Designing a nanobody against a CYTH domain protein

The target is a CYTH domain-containing protein from Bacillota: MEIERKYLIDQIPFDLSEYPSRKIEQGYLCTEPVVRIRRDGEDYYLTYKSKGLMVREEYNLPLTRDAYEHLKPKADGRIITKERFLIPLDDTLTIELDRFEGDLAPLLLAEVEFQDEDSANAFVPPDWFGEDVTFSSKYHNSTLSRI

The starting binder is a nanobody: QVQLQESGGGLVQAGGSLRLSCAASERTDRFTYMGWFRQGPGKEREFAAAISRGGYLIYYADSVKGRFTISRDNDKNTVYLQMNSLKPDDTAVYYCAAEQGSSRDPDSLDDLFDYWGQGTQVTVSS

A model of the two together, with the target as the first chain:
């Protein structure tokens, strides 16, 4: 059973330029229900998520680059832009580090995926990891898009 | 088909305690997290607490840390929220929620949770 933990990062103590990365860009045409457009590297999507207390529907539709670029100026709030780096740790773990750009700079968030709960519980974060924000609403995309 | 049923809500005086229960219709060990959210009058629903399947990872919202304790009993398929030192601001409908790990790139904390109960009312009088 996979578990993710998310951490706030103050500073990176090494050069990120040596790690593989990809650009991510996204915006919200509507946040309730969610209508989100996203660029992930060279892939473009529109996502709909219904708002329901008991049942949630999610649809992911591919977009062409031209359609994405057409929709982007129609987004409400901020277009979130970031670069996602893959940083191996000394063990079998890999950090997904998001370096936010534009108005959200210099925000840095790290996610680590664990194979199971025991691994997640035993994890000793590196010294440069900050607060565990896994269940913080402040750092979710819809919150960040609003300012 | 998963059903979550909250119980234990009610009226309590400030400074008092309540224990909420959430019974699941299926085994709770199929969920990565179970947790509690609450919605006060005129407010958005907000996260209160979450507990992992094995009980090793526990998270609280800042507003409830030190006063609320989440726990689980896998044999009874039940999650509990012990609420101590209750304040009038804790007045809300409390919702149980469960995460099966199906959401990718969640837009909000609510988006992490796949199943929800109908809620139980907690009212704290001064």
């Amino acid at each position: 059973m996979e578990i993710e933990r998310k951490y706030l990062i103050d500073q990176i103590p090494f050069d990120l330029s040596e790690y593989p990365s990809r650009k991510i860009e996204q915006g919200y045409l509507c946040t309730e229900p969610v209508v989100r457009i996203r660029r992930d590297g060279e892939d473009y999507y529109l996502t709909y998520k219904s708002k329901g207390l008991m049942v949630r529907e999610e649809y992911n539709l591919p977009l062409t680059r031209d359609a994405y670029e057409h929709l982007k100026p129609k987004a409400d709030g901020r277009i979130i832009t970031k670069e996602r780096f893959l940083i191996p740790l000394d063990d079998t773990l890999t950090i997904e580090l998001d370096r936010f750009e534009g108005d959200l700079a210099p925000l840095l968030l790290a996610e680590v995926e664990f194979q199971d709960e025991d691994s997640a519980n035993a994890f000793v974060p590196p010294d440069w990891f900050g607060e565990d924000v896994t269940f913080s609403s402040k750092y979710h995309n819809s919150t960040l898009s609003r300012i | 088909q998963v059903q979550l049923q909250e119980s234990g809500g009610g009226l309590v005086q400030a400074g008092g305690s309540l224990r909420l229960s959430c019974a699941a219709s299926e085994r709770t060990d199929r969920f990565t997290y179970m947790g509690w959210f609450r919605q006060g009058p005129g407010k958005e629903r907000e996260f209160a607490a979450a507990i992992s399947r094995g009980g090793y990872l526990i998270y609280y919202a800042d507003s409830v840390k030190g006063r609320f304790t989440i726990s689980r009993d896998n044999d009874k398929n039940t999650v509990y929220l012990q609420m101590n030192s209750l304040k009038p601001d804790d007045t809300a409908v409390y919702y149980c929620a469960a995460e099966q790990g199906s959401s990718r790139d969640p837009d909000s904390l609510d988006d992490l949770f796949d199943y929800w109960g109908q809620g139980t009312q907690v009212t704290v009088s001064s």

Every structure and outcome here is computed, with no binding measurement behind it. Residues are numbered sequentially along each chain, without an antibody numbering scheme.

At the starting site, target Phe135 is surrounded by binder side chains, including Tyr33, Phe47, Tyr59, Leu109 and Phe113. The binder's CDR2 loop hydrogen-bonds to target Glu117, while aspartates in CDR3 pair with target Arg36, Arg38, Lys49 and Arg56. Each design is made from the best so far, called the parent.

We begin with binder Asp105 to Glu and Leu109 to Gly. The aspartate forms a salt bridge with target Arg38, and the leucine rests against target Phe135, Ser136, Ser137 and His140. Following these replacements, how does the binder compare with its parent?

Result: It is predicted to bind far worse, and the parent stays. No reliable pose emerges, so we can only infer a cause: glycine gives up nonpolar contact and loosens the loop, though the longer acid may also contribute.

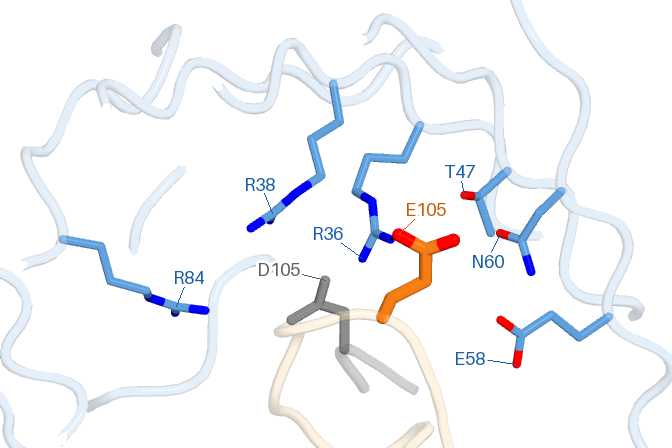
Binder Asp105 to Glu near target Arg36, Arg38 and Arg84, with the old side chain gray, the new one orange and target residues blue. Throughout, dashed lines are the polar contacts of just the one model drawn; the discussion ignores those that don't recur across predictions.

Now pair binder Leu109 to Gly with Phe113 to Met. Both original side chains lie against target Phe135. Would this be a step backward?

Result: Yes, predicted binding worsens. Met113 still meets target Phe135 and gains a backbone hydrogen bond with target Arg56, but Gly109 only grazes the surface. The pose shifts, breaking the links from binder Asp105 to target Arg38 and binder Asp107 to target Tyr28. Both designs with Gly109 lose, suggesting that this position needs a side chain.

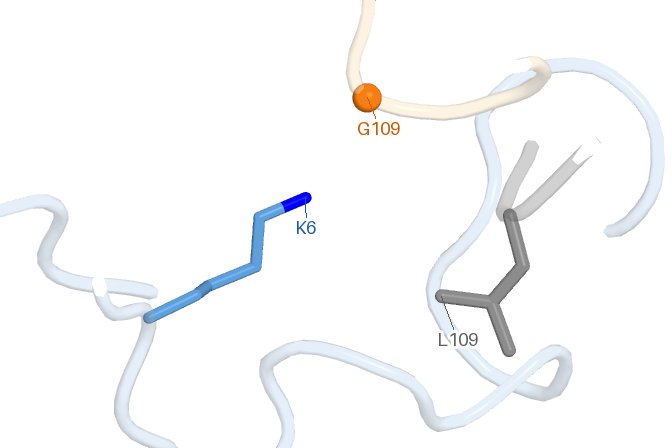
Binder Leu109 to Gly near target Lys6, with the parent overlaid on the new pose.

Consider binder Phe31 to Trp, Leu57 to Met and Asp105 to Asn. Phe31 has no steady contact, Leu57 touches target Ile3 and Asn121, and Asp105 pairs with target Arg38. What does this do to the strength of the complex?

Result: It greatly weakens the predicted complex, leaving the pose uncertain. Neutral asparagine cannot form the salt bridge, a plausible cost that we cannot separate from the other replacements.

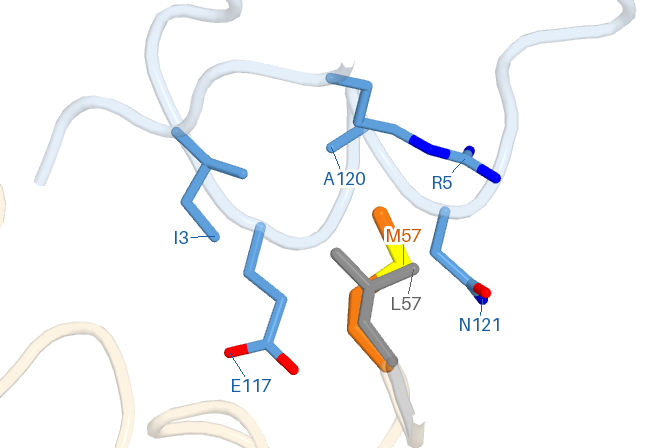
Binder Leu57 to Met, overlaid on the parent's pose near target Ile3 and Asn121.

Take binder Tyr59 to Asn and Leu112 to Thr. The tyrosine hydrogen-bonds to target Asp132 and lies along Thr134 and Phe135 of the target, where the leucine also meets Phe135. Is it worth making?

Result: Probably not; binding is predicted to fall sharply, with no dependable pose. Smaller, more polar side chains would presumably cover the target's phenyl ring less well.

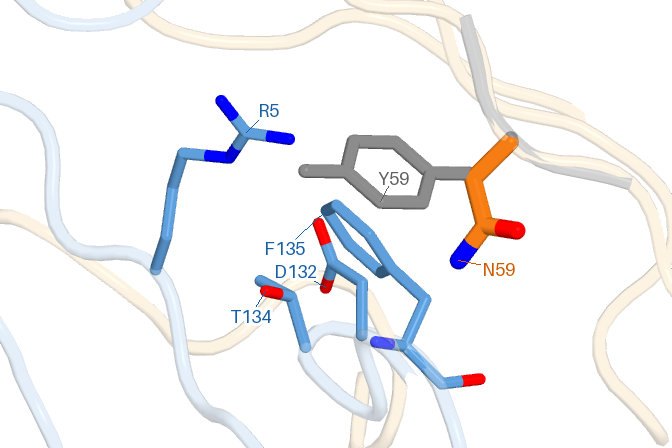
Binder Tyr59 to Asn, overlaid on the parent's pose near target Asp132 and Phe135.

Next come binder Tyr59 to Phe, Asp107 to Glu and Ser108 to Arg. Tyr59 bonds to target Asp132, and Ser108 skims target His140 and Ser142. Asp107 forms salt bridges with target Arg36 and Lys49 and hydrogen bonds with target Tyr28 and Ser142. How does this design compare with the parent?

Result: It is expected to bind far worse and cannot be placed reliably. Glutamate may be too long for the aspartate's network, but the lost hydroxyl or the bulky new positive charge could also be responsible.

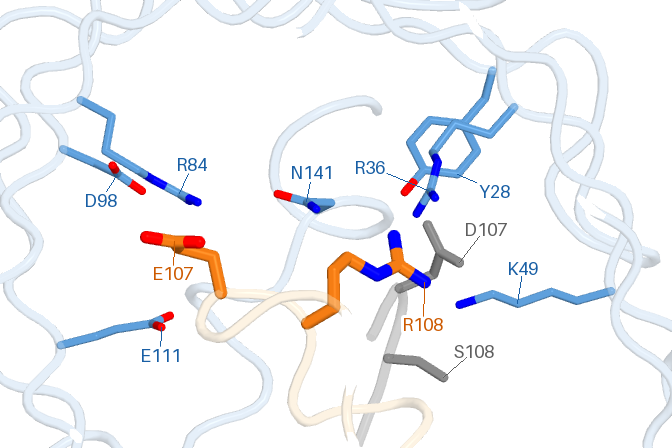
Binder Asp107 to Glu and Ser108 to Arg, overlaid on the parent's pose near target Tyr28, Arg36 and Lys49.

Suppose the binder takes Tyr33 to Arg, Ser52 to Leu, Tyr56 to Phe and Ser102 to Trp. Tyr33 meets target Phe135, Ser52 and the Tyr56 backbone bond to target Glu117, and Ser102 brushes target Arg56. Would this be a step backward?

Result: Yes, a large one in predicted binding. With no trustworthy pose, likely suspects are the charge placed beside target Phe135 and the loss of the Ser52 hydroxyl.

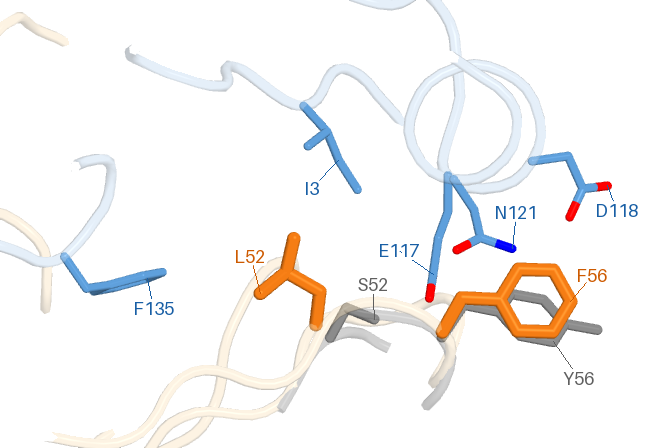
Binder Tyr56 to Phe and Ser52 to Leu, overlaid on the parent's pose near target Glu117 and Asn121.

Now try binder Arg53 to Asn and Asp107 to Thr. The arginine only grazes target Met1 and Glu117, while the aspartate pairs with target Arg36 and Lys49. What happens to the strength of the complex?

Result: It is predicted to drop steeply, and the pose is unresolved. Threonine lacks the charge for those salt bridges, making it the likelier cause.

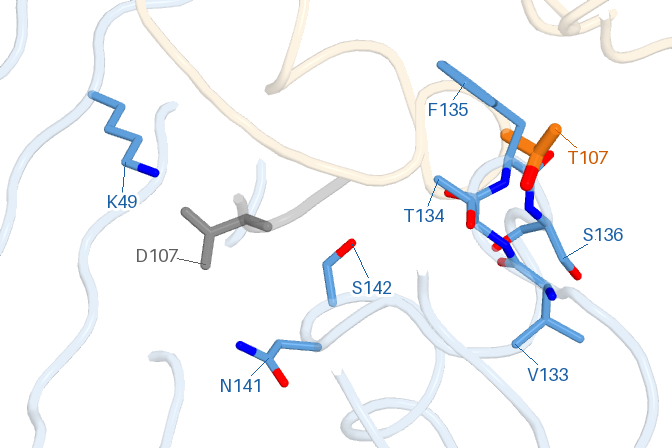
Binder Asp107 to Thr, overlaid on the parent's pose near target Lys49 and Ser142.

Still from the starting binder, take Gly54 to Lys, Tyr56 to Gly and Asp110 to Glu. Positions 54 and 56 bond to target Glu117 through their backbones, Tyr56 also leans on target Asn121, and Asp110 has no steady partner. Are these worth making?

Result: Probably, yes. A gain in binding is predicted, and this becomes the parent. Both backbone bonds survive, Lys54 adds a salt bridge with target Asp118, and Glu110 just reaches target Arg56, although binder Leu112 eases away from target Phe135. A positive charge beside the acidic helix plausibly helps, and the tyrosine ring appears dispensable.

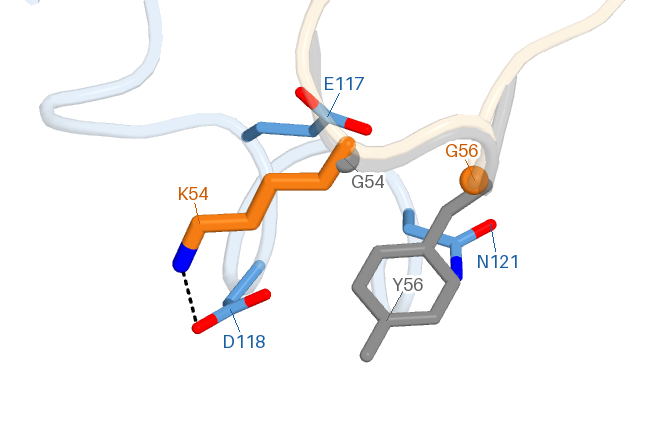
Binder Tyr56 to Gly and Gly54 to Lys, with target Glu117, Asp118 and Asn121.

Next are binder Gln100 to Glu and Leu112 to Met. The glutamine hardly reaches target Met1, and the leucine now only skims target Thr134, Phe135 and His140. How does this design compare with its parent?

Result: It is predicted to bind better, and both replacements carry forward. Met112 settles against target Phe135 and His140, while Glu100 has no steady contact. Methionine's longer, flexible chain may close a gap, though an effect of the added charge remains possible.

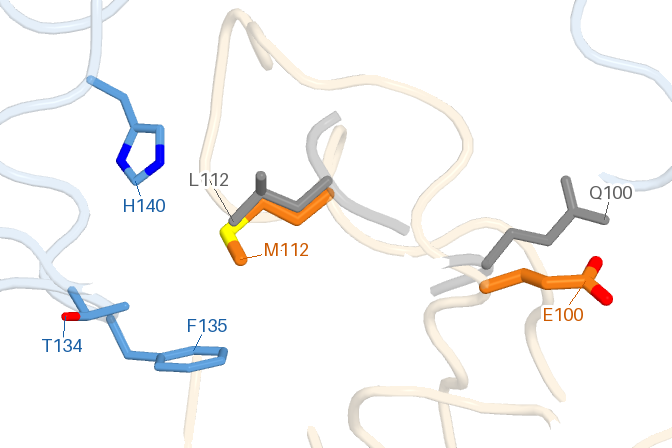
Binder Leu112 to Met and Gln100 to Glu, with target Thr134, Phe135 and His140.

Consider binder Tyr33 to Thr and Leu109 to Arg. The tyrosine touches target Ile3 and Phe135, and the leucine touches target Phe135, Ser137 and His140. Would this set the binder back?

Result: Yes, computed binding worsens greatly, and no pose is convincing. Removing a ring and adding a charge probably disrupts the nonpolar enclosure of target Phe135.

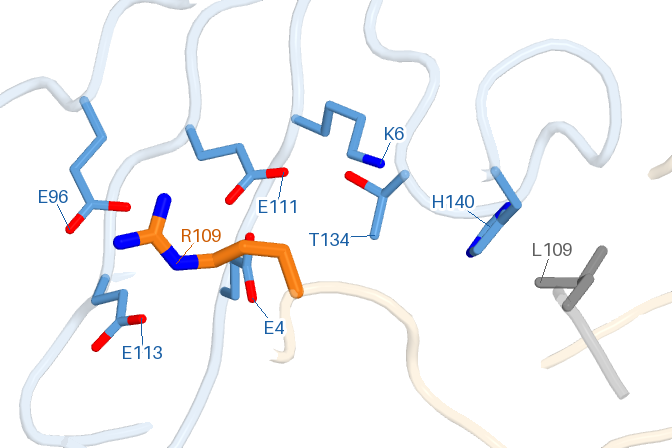
Binder Leu109 to Arg, overlaid on the parent's pose near target Lys6, Thr134 and His140.

Now combine binder Tyr59 to Asn with Asp111 to Gln. Tyr59 spans target Asp132, Thr134 and Phe135, and Asp111 forms salt bridges with target Lys49 and Arg56. What does this do to the complex?

Result: It weakens predicted binding. Asn59 keeps target Phe135 and bonds to target Arg5, but loses its other partners. Gln111 holds the same basic residues through hydrogen bonds, which seem not to repay the lost salt bridges and ring contacts.

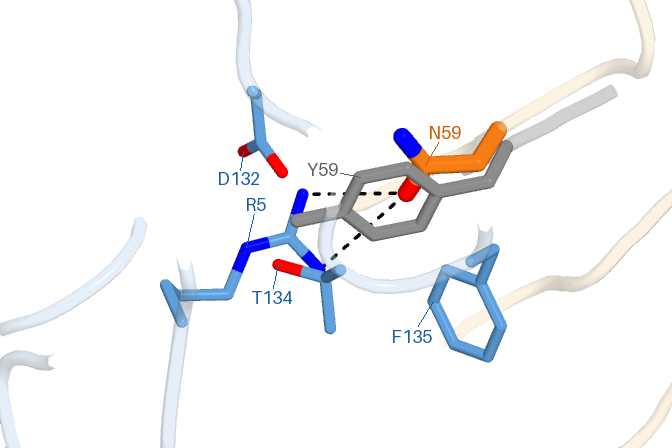
Binder Tyr59 to Asn, with target Arg5, Asp132, Thr134 and Phe135.

Take binder Thr32 to Ile, Arg53 to Ser, Ser103 to Val and Arg104 to Lys. Thr32 touches target Ile3, Ser103 grazes target Lys49, and the arginines pair with target Glu2 and Glu113, respectively. Is this worth doing?

Result: Not for binding; little change is expected, and the parent stays. Ile32 adds contact with target Met1, Ser53 keeps a backbone bond to target Glu117, and Val103 makes only glancing contact. Both salt bridges disappear, so either they matter little or the added nonpolar contact offsets them.

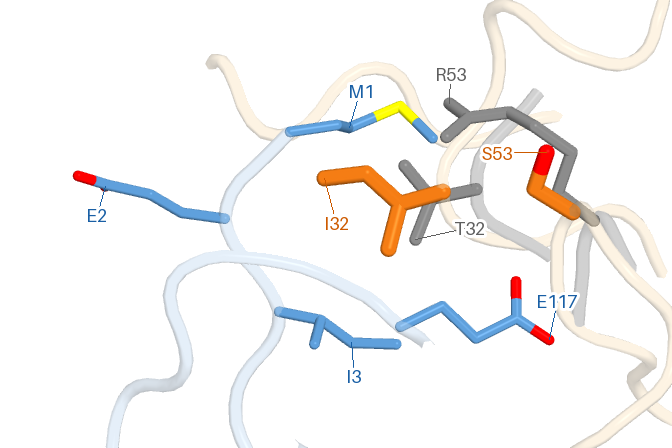
Binder Thr32 to Ile and Arg53 to Ser, with target Met1, Glu2, Ile3 and Glu117.

Try binder Ser103 to Val and Arg104 to Lys again, with Pro106 to Ala and Leu109 to Val. The proline lightly brushes target Lys49, His140 and Asn141, and the leucine lies against target Phe135, Ser137 and His140. How does the binder compare now?

Result: It is predicted to bind comparably and is not carried forward. Val109 keeps the leucine's partners, Lys104 pairs with target Glu113, and Val103 and Ala106 contribute little contact. Position 109 apparently accepts a smaller side chain that is still nonpolar.

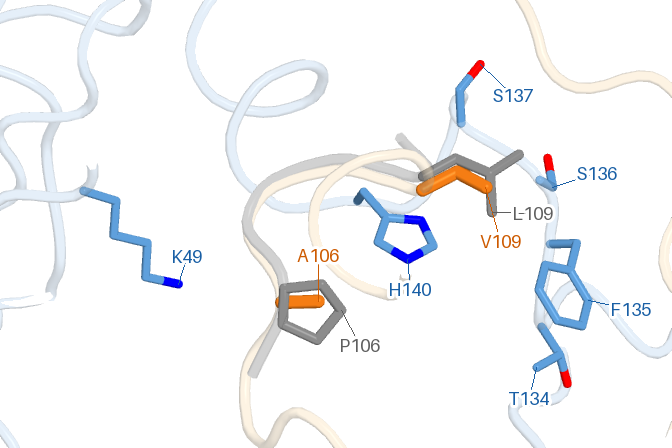
Binder Leu109 to Val and Pro106 to Ala, with target Lys49, Phe135, Ser137 and His140.

Now put binder Ser102 to Leu alongside Ser103 to Val, Arg104 to Lys and Leu109 to Val. Ser102 has no steady contact in the parent, and the others sit as just described. Would this be a step backward?

Result: No, it is a predicted step forward and becomes the parent. Leu102 lies across target Met1, Glu2, Ile3, Glu4 and Glu113. Val103 meets target Arg56, Lys104 pairs with target Glu113, and Val109 retains target Phe135 and Ser137. The shared replacements gave no gain alongside Ala106, so the surface newly covered by Leu102 is the likeliest explanation, although keeping Pro106 may also matter.

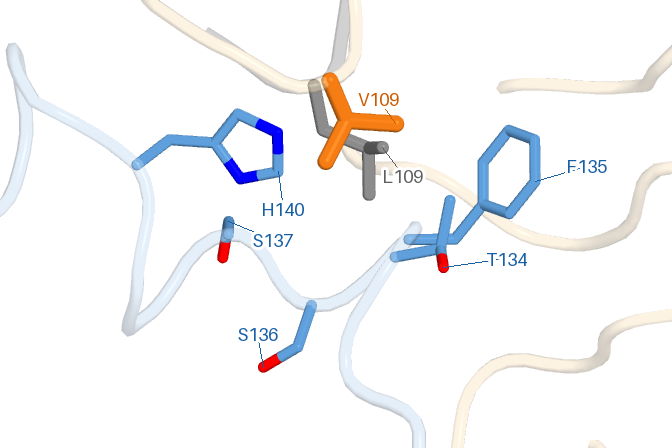
Binder Leu109 to Val, with target Phe135, Ser137 and His140.

Consider binder Ser52 to Asn and Asp107 to Gly. The serine bonds to target Glu117, and the aspartate engages target Tyr28, Val34, Arg36, Lys49 and Ser142. What does this do to the strength of the complex?

Result: It greatly weakens modelled binding. Gly107 makes backbone bonds with target Asn141 and Ser142, but the salt bridges and the bond to target Tyr28 vanish. Asn52 bonds to target Asn121 instead, and binder Gly55 releases target Glu117. Losses in both loops probably contribute.

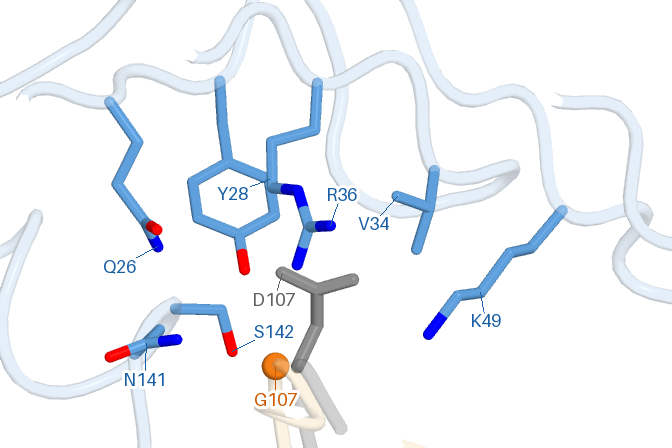
Binder Asp107 to Gly, with target Tyr28, Arg36, Lys49 and Ser142.

Suppose the binder takes Tyr33 to Phe, Ser52 to Asn and Tyr59 to Ala. Both tyrosines touch target Phe135, Tyr59 bonds to target Asp132, and Ser52 bonds to target Glu117. Is it worth it?

Result: Probably not; a large fall in binding is predicted. Phe33 and Ala59 still reach target Phe135, but alanine loses target Asp132 and Thr134. Asn52 bonds to target Glu117 and Asn121, yet binder Gly55 again loses its backbone bond, suggesting that a larger residue at 52 disturbs the loop.

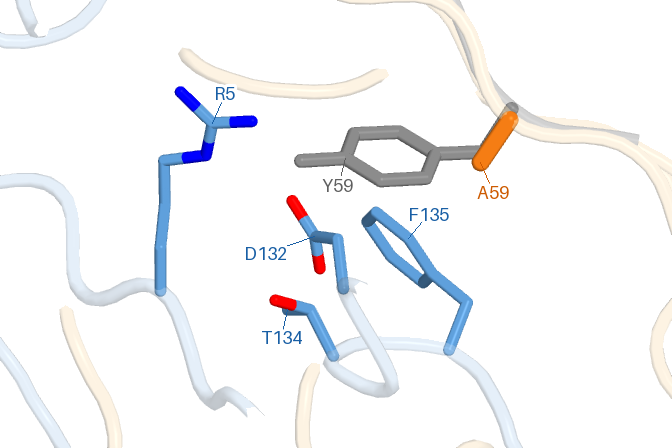
Binder Tyr59 to Ala, with target Asp132, Thr134 and Phe135.

Next are binder Ser52 to Asp, Leu102 to Phe and Asp111 to Tyr. Ser52 bonds to target Glu117, Leu102 covers the target's N-terminal residues, and Asp111 pairs with target Lys49 and Arg56. How does this design compare with the parent?

Result: It is predicted to bind far worse. Asp52 puts a negative charge beside target Glu117, and Tyr111 keeps contact with the basic residues but forfeits the salt bridges. Phe102 retains most of the leucine's partners, so the charge changes look more costly.

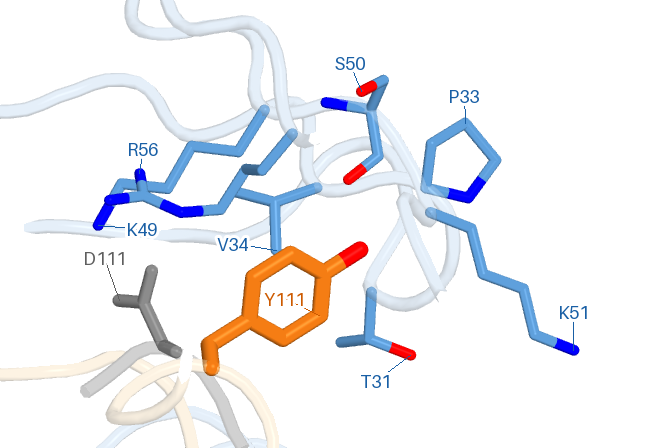
Binder Asp111 to Tyr, with target Val34, Lys49, Ser50 and Arg56.

Take binder Ala50 to Gly, Ser52 to Thr, Tyr59 to Lys and Val103 to Ile. Ala50 and Tyr59 border target Phe135, Ser52 bonds to target Glu117, and Val103 touches target Arg56. Would this be a step backward?

Result: Yes, predicted binding worsens greatly, with no reliable contacts to explain it. Thinner nonpolar cover for target Phe135 and crowding by branched Thr52 are both possible.

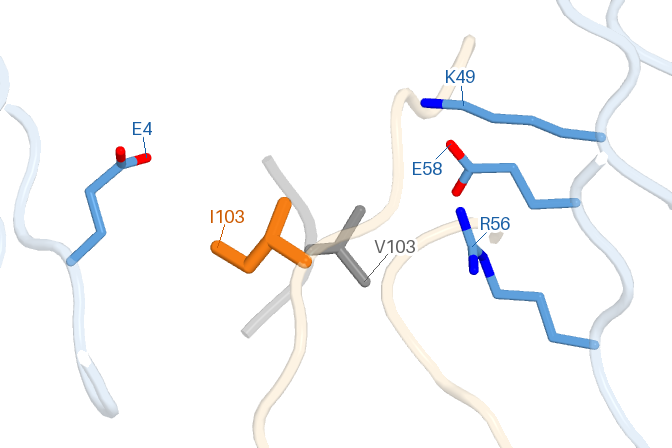
Binder Val103 to Ile, overlaid on the parent's pose near target Lys49 and Arg56.

The best design overall is the one that introduces Leu102, and it is predicted to bind far better than the start. It carries Gly54 to Lys, Tyr56 to Gly, Gln100 to Glu, Ser102 to Leu, Ser103 to Val, Arg104 to Lys, Leu109 to Val, Asp110 to Glu and Leu112 to Met.

Its sequence is: QVQLQESGGGLVQAGGSLRLSCAASERTDRFTYMGWFRQGPGKEREFAAAISRKGGLIYYADSVKGRFTISRDNDKNTVYLQMNSLKPDDTAVYYCAAEEGLVKDPDSVEDMFDYWGQGTQVTVSS

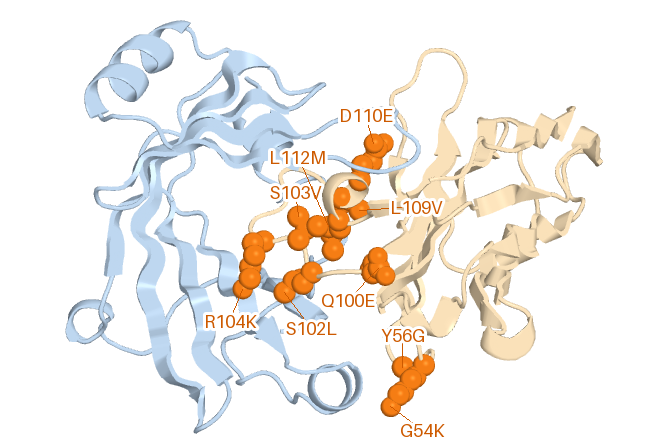
The whole final complex, with the target pale blue, the binder pale orange and side chains that differ from the start as orange spheres.

So what does this target want? The predictions favor a nonpolar enclosure for target Phe135, built from binder aromatics at 33, 47, 59 and 113, leucine or valine at 109 and methionine at 112. They favor keeping binder aspartates at 105, 107 and 111 against the target's basic patch, and a small serine at binder position 52, where the neighboring backbone holds target Glu117. Gains accompany new contacts around this core, notably binder Lys54 beside target Asp118 and binder Leu102 over the target's N-terminus.

The predictions disfavor designs with glycine or arginine at binder position 109, a larger or acidic residue at 52, or replacements of Tyr59 or those aspartates. Because every design changes several residues together, each preference remains an inference.